Scientist: The target is a bacterial DUF2283 domain-containing protein: MKLMYDKDEDILTIELSPEAPIDHAEQSGSVIVHLSPKGEPVLLEILDASEFLSSVREVVLRGEKGLAVA

The starting nanobody, numbered sequentially along its chain, is: QVQLQESGGGLVQPGGSLRLSCAASGFPISLFNMNWVRQAPGEGREWVSSIGKRKGKTYYADSVKGRFTIARDNVKNTLYLLMDSLKSDDTAVYYCARSARGNVGDLDDLDSWGQGTQVTVSS

Co-folded model of the target and the binder:
Amino acid sequence: MKLMYDKDEDILTIELSPEAPIDHAEQSGSVIVHLSPKGEPVLLEILDASEFLSSVREVVLRGEKGLAVA
Amino acid sequence: QVQLQESGGGLVQPGGSLRLSCAASGFPISLFNMNWVRQAPGEGREWVSSIGKRKGKTYYADSVKGRFTIARDNVKNTLYLLMDSLKSDDTAVYYCARSARGNVGDLDDLDSWGQGTQVTVSS
């Protein structure tokens, strides 16, 4: 799994299968899922990613405190 | 099925203008990077221009900067290339192509191609 962030577009890209071909894509809200010809997710794009990352950071700070301290 | 169909090519005199169209089906063009690539007779393929997904940032090869304009219509799902000040060196088959990955101008990242439309600039 590989993460890339485009600051100019504010898009977080998550490569699930970097070498797999992409056939089509589906969008649900701020998430685009790129699918293989067999319909398997191969690449995710999170739009407006700064807002998403802010939310993830809040959850991590609350939820990861026990895991990170232990 | 992903399909790309170019049109609008033709014969034009030097200094003339053309508008190329690329009708896309099977995917929304706003979710992919869209590209124009050309191939002159006996030559390799040359990246011409790209428009980025969503916000639509535009990119141009140095050879066409200031003369060509890429645009898209997300409602019609159509990509355009407006070509002004055409020169004999612009004679080529022009391809519309899609990418989801990679850097602007990297032809290896293009995953779907149209059939091409011939542009001929007579000198």
């Amino acid at each position: 799994m590989k993460l890339m962030y485009d600051k100019d577009e504010d898009i977080l890209t998550i490569e699930l299968s970097p070498e797999a071909p992409i056939d089509h894509a589906e969008q649900s809200g701020s998430v685009i899922v790129h699918l293989s010809p067999k319909g398997e997710p191969v690449l995710l794009e999170i739009l407006d990613a700064s807002e998403f990352l802010s939310s993830v950071r809040e959850v991590v700070l609350r939820g990861e405190k026990g895991l990170a301290v232990a | 099925q992903v399909q790309l169909q170019e049109s609008g090519g033709g014969l034009v005199q030097p200094g003339g203008s053309l508008r190329l169209s690329c009708a896309a089906s099977g995917f929304p063009i706003s979710l992919f990077n869209m590209n124009w690539v050309r191939q002159a007779p006996g030559e390799g393929r040359e990246w011409v221009s790209s428009i980025g997904k969503r916000k639509g940032k535009t990119y141009y090869a140095d050879s066409v900067k200031g003369r060509f304009t890429i645009a898209r219509d997300n409602v019609k799902n159509t990509l355009y290339l407006l070509m002004d000040s055409l020169k004999s060196d612009d004679t080529a088959v022009y391809y519309c192509a899609r990418s989801a990955r990679g850097n602007v101008g990297d032809l290896d990242d293009l995953d779907s191609w149209g059939q091409g439309t011939q542009v001929t600039v007579s000198s």

Colleague: All structures and binding outcomes here are computed, with none measured experimentally.

Scientist: Could Phe32Lys with Arg101Asn in the binder weaken the interaction?

Colleague: Yes, the pair is predicted to weaken it. It replaces an aromatic ring in CDR1 with a positive charge and removes one from CDR3. Neither this candidate nor the start docks reliably, so contacts cannot explain the result.

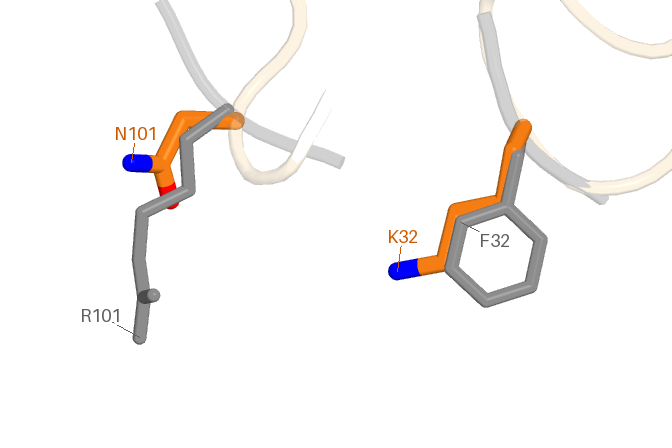
Phe32Lys and Arg101Asn are shown with the old binder overlaid on the new pose, old side chains gray and new ones orange, with no target residue (blue in close-ups) near enough to draw. Each close-up shows one of several predicted models, with close polar atoms joined by dashes; the text goes by what most predictions agree on, which may be fewer bonds.

Scientist: Does Leu31Asp with Arg54Ser make the binder stick better?

Colleague: No, predicted binding gets worse. These substitutions shift CDR1 and CDR2 toward negative charge, but there is again no trustworthy placement to interpret. The start remains the working design.

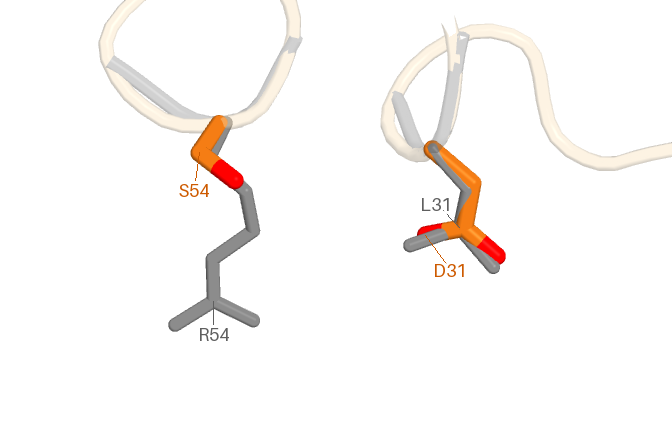
Leu31Asp and Arg54Ser are shown with the old binder overlaid on the new pose and no target residue within drawing range.

Scientist: Is the Gly52Lys and Arg54His candidate an improvement?

Colleague: Yes, a large predicted improvement, and it becomes the working design. CDR2 now has a defined place on the target. Binder Lys52 forms a salt bridge with target Asp6 and rests against Glu9. Binder His54 nestles among target Glu9, Ile11 and Leu47, with a backbone hydrogen bond to Glu9 and another hydrogen bond to Asp48. Lysine plausibly suits the acidic patch and a compact polar ring the mixed surface beside it, though neither earns the credit alone.

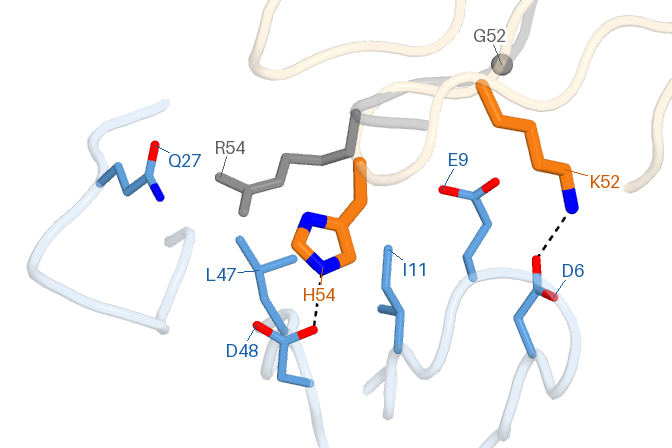
Gly52Lys and Arg54His are shown with target Asp6, Glu9, Ile11, Leu47 and Asp48.

Scientist: Could Lys53Gln with Lys55Asn weaken binding?

Colleague: Yes, it is expected to weaken it greatly. In the working design's CDR2, Lys53 forms a salt bridge with target Glu45 and touches Ile11, while binder Lys55 lies against target Glu9 and makes a backbone hydrogen bond to it. The candidate has no reliable placement, perhaps because neutral amides lose the attraction to this acidic surface.

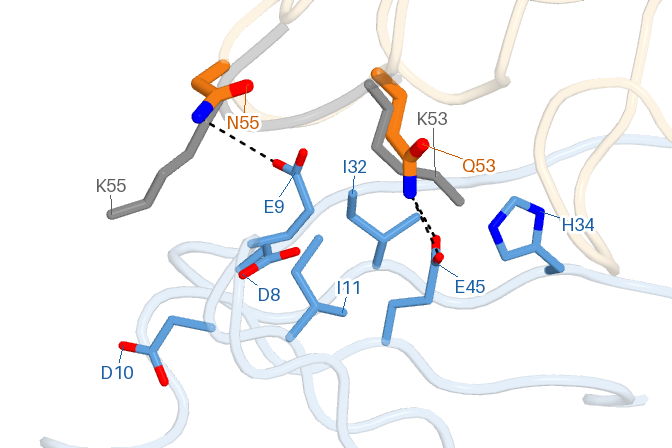
Lys53Gln and Lys55Asn are shown with target residues including Glu9, Ile11 and Glu45.

Scientist: Does Lys55Val with Ala100Gln tighten the binder's hold?

Colleague: No, modelled binding is worse. Binder Val55 still touches target Glu9 but loses the backbone hydrogen bond. In CDR3, Gln100 keeps alanine's contact with target Ile22 and adds a hydrogen bond to His34. Elsewhere, binder Leu31 loses target Glu26 and Gln27. The added bonding apparently fails to repay the lost contacts and charge.

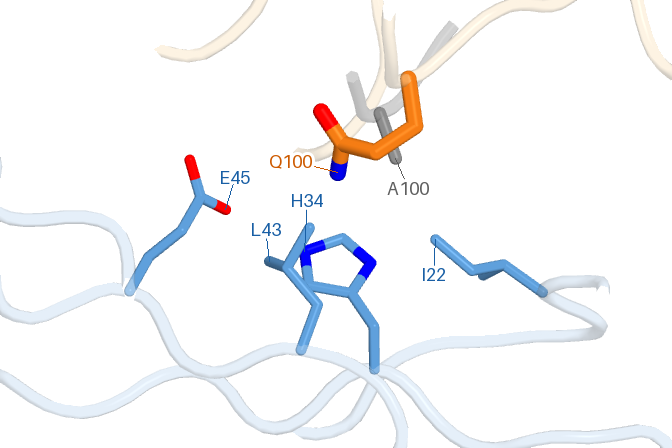
Ala100Gln is shown with target Ile22, His34, Leu43 and Glu45.

Scientist: Is Phe32Leu with Gly56Asn an advance on the working design?

Colleague: No, it is predicted to be a large step backward. Binder Phe32 sits against target Ile22, His24, Ala25 and His34, while Gly56 in CDR2 only grazes target Glu9. The candidate no longer docks convincingly, which could reflect losing either the ring or glycine's flexibility.

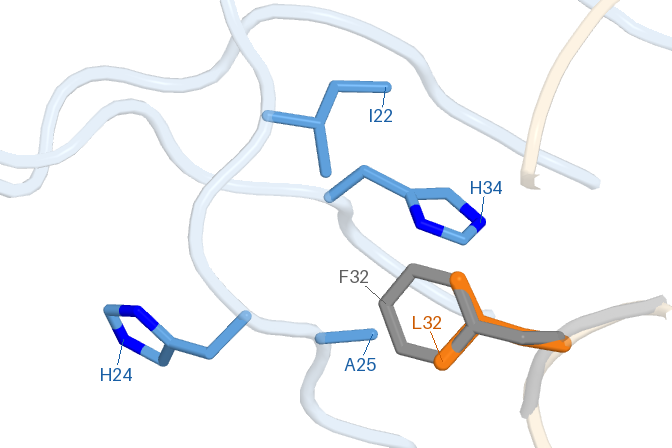
Phe32Leu is shown with target Ile22, His24, Ala25 and His34.

Scientist: Could Phe32Leu alone weaken the interaction?

Colleague: Yes, the prediction is far weaker binding. This substitution is enough to lose the defined placement. Leucine is still hydrophobic, so the patch around target His24 and His34 probably needs the broad, flat face of an aromatic ring.

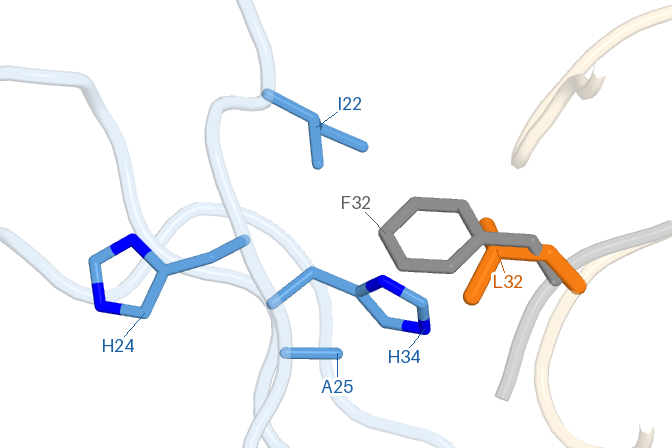
Phe32Leu alone is shown beside target Ile22, His24, Ala25 and His34.

Scientist: Does Lys52Asn with Arg101Ser help the binder stick?

Colleague: No, computed binding is much worse. Binder Lys52 pairs with target Asp6. Binder Arg101 pairs with target Glu15, touches Ile22 and hydrogen bonds to the backbone of Ser17 and Ala20. Short neutral replacements cannot form either salt bridge, which may explain why no dependable pose remains.

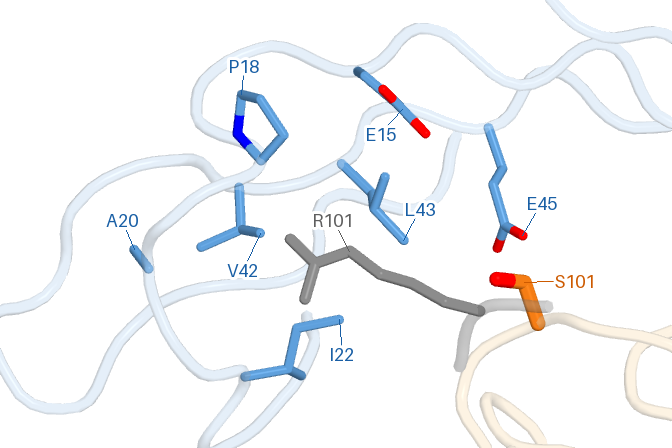
Arg101Ser is shown with target residues including Glu15, Ala20 and Ile22.

Scientist: Is the Leu31His and His54Tyr candidate an improvement?

Colleague: No, it is a predicted step backward. Binder His31 keeps leucine's contacts with target Ala25, Gln27 and Ile32 and hydrogen bonds to Gln27, but loses Glu26. Binder Tyr54 retains target Ile11 and Leu47 and reaches Ile32, while trading histidine's hydrogen bonds to Glu9 and Asp48 for one to Glu45. The larger ring may seat CDR2 less well, although the two effects are not separated.

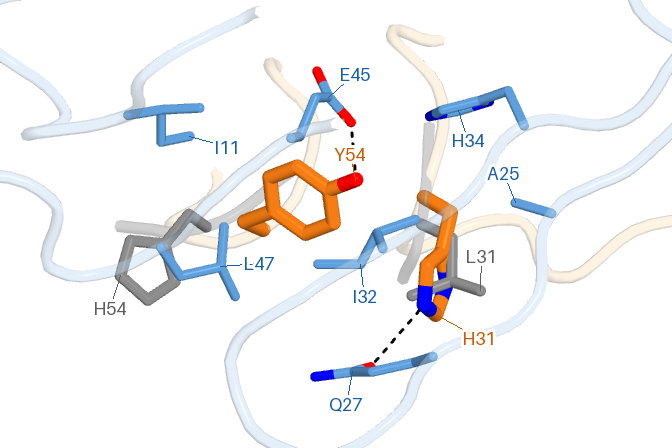
Leu31His and His54Tyr are shown with target residues including Ile11, Gln27, Ile32 and Glu45.

Scientist: Could His54Arg with Lys55Asn loosen the interaction?

Colleague: Yes, it is expected to loosen it severely. Both original binder residues make backbone hydrogen bonds to target Glu9, and the candidate cannot be placed reliably. A long arginine may fit poorly where histidine meets target Ile11 and Leu47, but losing the neighbouring lysine could also matter.

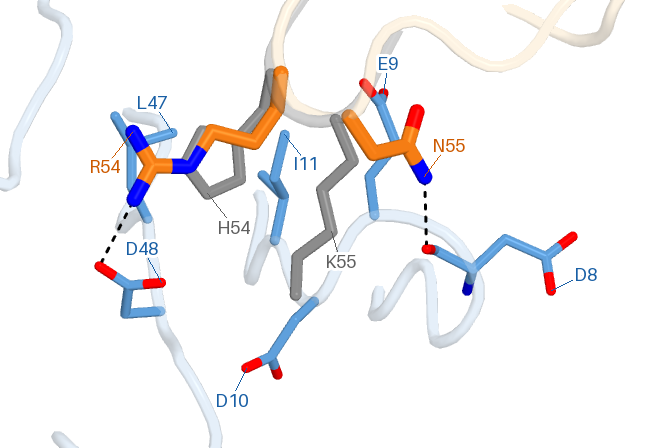
His54Arg and Lys55Asn are shown with target residues including Glu9, Ile11, Leu47 and Asp48.

Scientist: Does Arg101Tyr make the binder stick better?

Colleague: Yes, it improves predicted binding and joins the working design. Arginine's salt bridge to target Glu15 and its bonds to the target backbone disappear. Binder Tyr101 instead hydrogen bonds to target Glu15 and lies against Met4 and Leu43, while binder Ala100 gains contact with target His34. Covering these hydrophobic side chains seems worth more here than the charge pair.

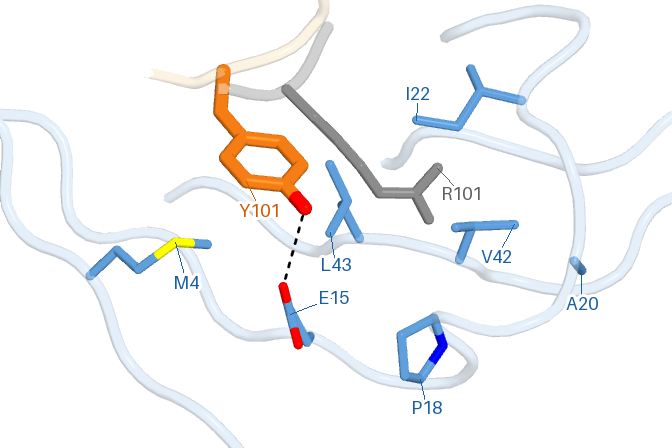
Arg101Tyr is shown with target residues including Met4, Glu15, Ile22 and Leu43.

Scientist: Is Leu31Tyr with Asp111Ile an improvement on that?

Colleague: No, the modelled result is a setback. In CDR3, Ile111 settles against target Ile22, which aspartate only brushes, but binder Arg98 loses its hydrogen bond to that residue's backbone. Binder Tyr31 keeps target Ala25, Glu26 and Gln27 but loses Ile32, suggesting that leucine's branched shape fits better.

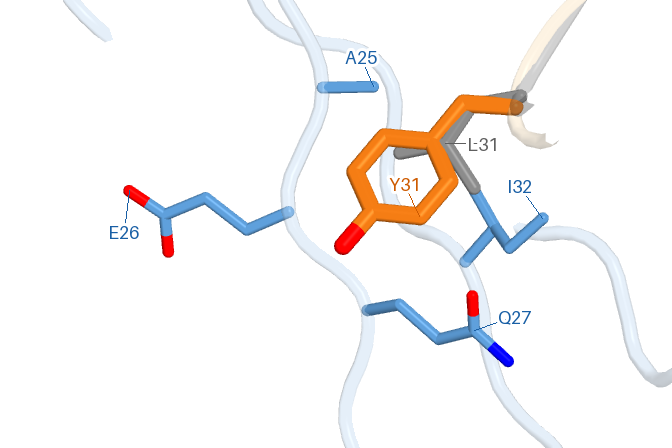
Leu31Tyr is shown with target Ala25, Glu26, Gln27 and Ile32.

Scientist: Could His54Arg with Lys57Ser weaken binding?

Colleague: Yes, predicted binding falls sharply. The pair removes the histidine that bonds to target Asp48 and the CDR2 lysine that forms a salt bridge with target Asp8. No credible pose remains. Arginine at binder position 54 is again a suspect, though it is not isolated.

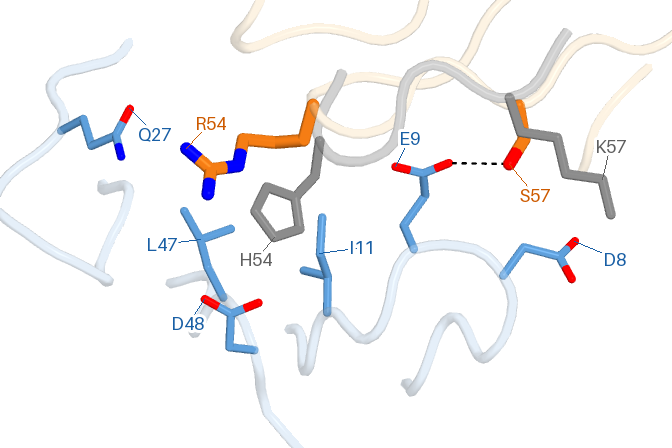
His54Arg and Lys57Ser are shown with target residues including Asp8, Glu9, Leu47 and Asp48.

Scientist: Does Lys57Ser with Gly102Thr give a better hold?

Colleague: Yes, computed binding improves, and both enter the working design. Binder Ser57 gives up the salt bridge to target Asp8 for two hydrogen bonds to Glu9, one through the backbone. In CDR3, Thr102 skims target Asp6 and Thr13, where glycine has no steady contact. Binder Tyr101 gains target Ile22 while losing Met4 and the Glu15 bond, and binder Phe32 releases that same Ile22. A small hydroxyl side chain may suit the target's Glu9 loop, but the gain belongs to the pair.

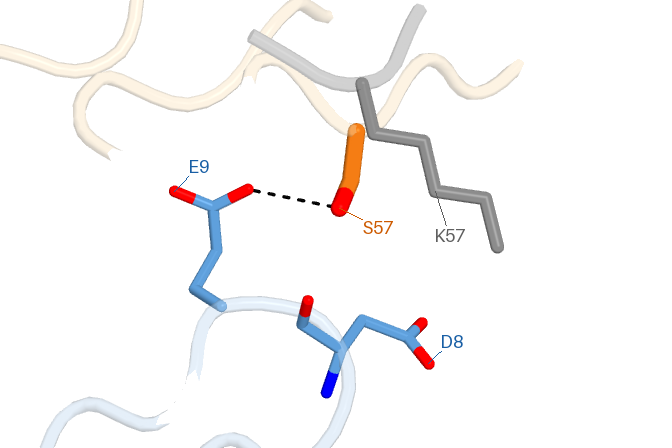
Lys57Ser is shown with target Asp8 and Glu9.

Scientist: Is the Gly56Ile and Tyr101His candidate an improvement?

Colleague: No, it is predicted to be on par, so the working design stays. Binder Ile56 keeps glycine's backbone hydrogen bond to target Glu9, which needs no particular side chain. Binder His101 touches target Met4 in place of Ile22 and Leu43. That region may accept different rings, unless the substitutions offset each other.

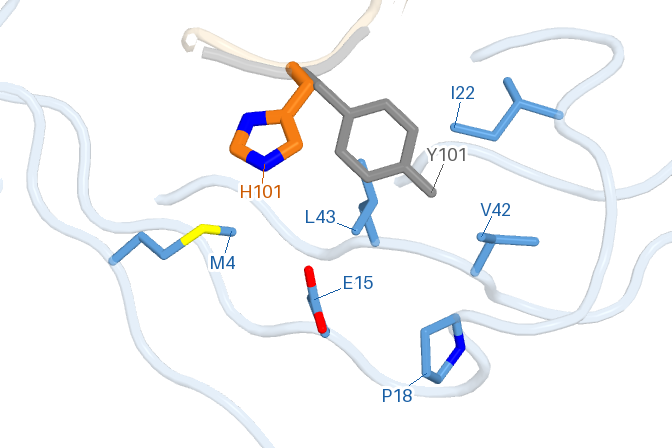
Tyr101His is shown with target residues including Met4, Ile22 and Leu43.

Scientist: Could His54Arg with Ser57Lys weaken the interaction?

Colleague: Yes, it is expected to weaken it greatly. Binder Arg54 and Lys57 form salt bridges with target Asp48 and Asp8 respectively. However, binder positions 54, 56 and 57 all lose their hydrogen bonds to target Glu9, and arginine lacks histidine's contact with target Ile11. A close fit around Glu9 appears to matter more than extra charge pairs.

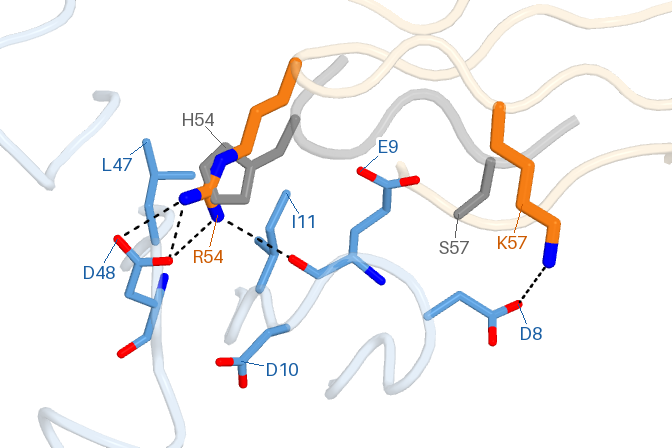
His54Arg and Ser57Lys are shown with target residues including Asp8, Glu9, Ile11 and Asp48.

Scientist: Does Leu31Tyr with Phe32Gln make the binder stick better?

Colleague: No, modelled binding is far worse. Binder Tyr31 keeps only target Gln27, losing Ala25, Glu26 and Ile32. Binder Gln32 loses target His24 and scarcely reaches Ala25 and His34. A flexible amide probably cannot cover what the phenyl ring does, consistent with Phe32Leu.

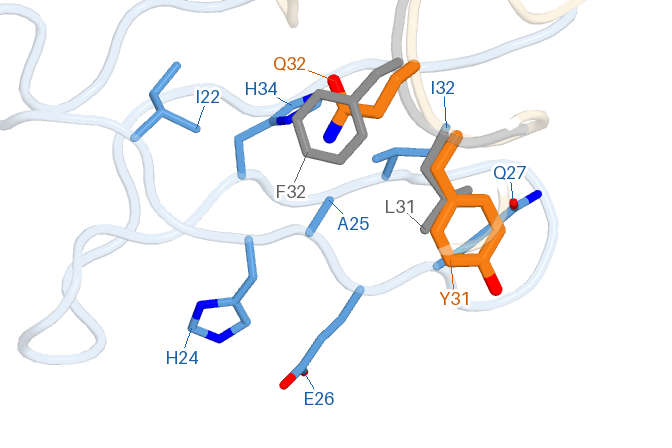
Leu31Tyr and Phe32Gln are shown with target residues including His24, Ala25, Gln27, Ile32 and His34.

Scientist: Is Lys52Asn with Tyr101Leu an improvement over the working design?

Colleague: No, it is a large predicted step backward. Binder Asn52 still touches target Glu9 but loses the Asp6 salt bridge, and binder Leu101 keeps target Leu43 but loses Ile22. A new hydrogen bond from binder Thr102 to target Asp6 seemingly cannot make up for the missing charge and ring.

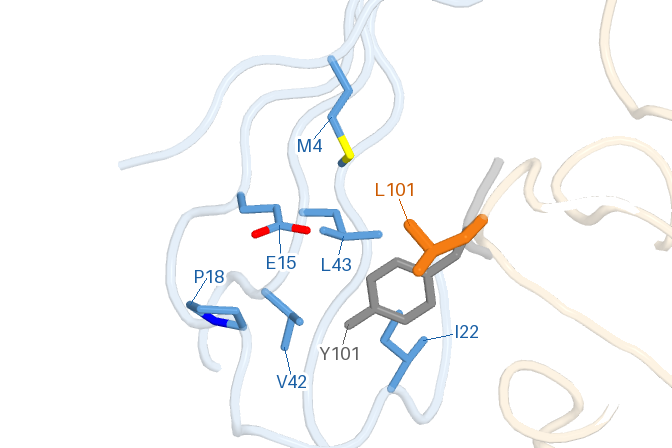
Tyr101Leu is shown with target residues including Met4, Ile22 and Leu43.

Scientist: Which design comes out best overall?

Colleague: The one carrying Gly52Lys, Arg54His, Lys57Ser, Arg101Tyr and Gly102Thr. It is predicted to bind far better than the start, with moderate confidence in its interface. Its sequence is: QVQLQESGGGLVQPGGSLRLSCAASGFPISLFNMNWVRQAPGEGREWVSSIKKHKGSTYYADSVKGRFTIARDNVKNTLYLLMDSLKSDDTAVYYCARSAYTNVGDLDDLDSWGQGTQVTVSS

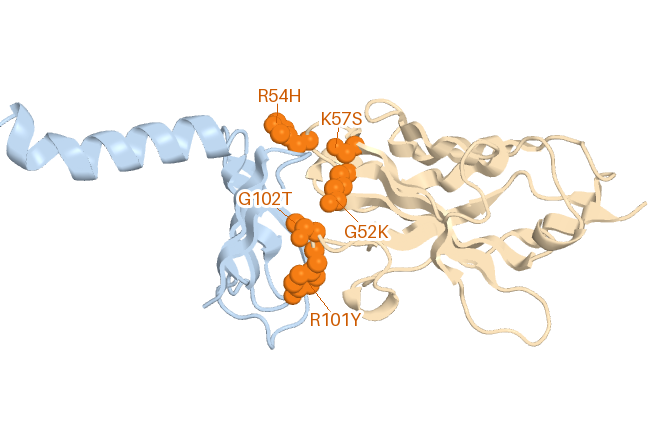
The whole final complex is shown with the target pale blue, the binder pale orange and side chains that differ from the start as orange spheres.

Scientist: What does this target want from a binder?

Colleague: The predictions favor a CDR2 that combines positive charge with a close fit. Binder Lys52, Lys53 and Lys55 pair with target Asp6, Glu45 and Asp48 respectively. Binder residues 54 to 57 make backbone hydrogen bonds to target Glu9, with a compact histidine at 54 and a small polar serine at 57.

They also favor hydrophobic cover from the other loops. Binder Leu31 lies against target Ala25 and Ile32, and aromatic binder Phe32 against target His24, Ala25 and His34. Binder position 101 seems to prefer a ring, with tyrosine meeting target Ile22 and Leu43.

The predictions argue against removing the ring at binder position 32. With less certainty, because those substitutions come in pairs, they also argue against neutralizing lysines 52, 53 or 55, replacing Leu31, or putting arginine or tyrosine at 54. Even on this acidic surface, a new salt bridge is not expected to help if it costs the surrounding fit.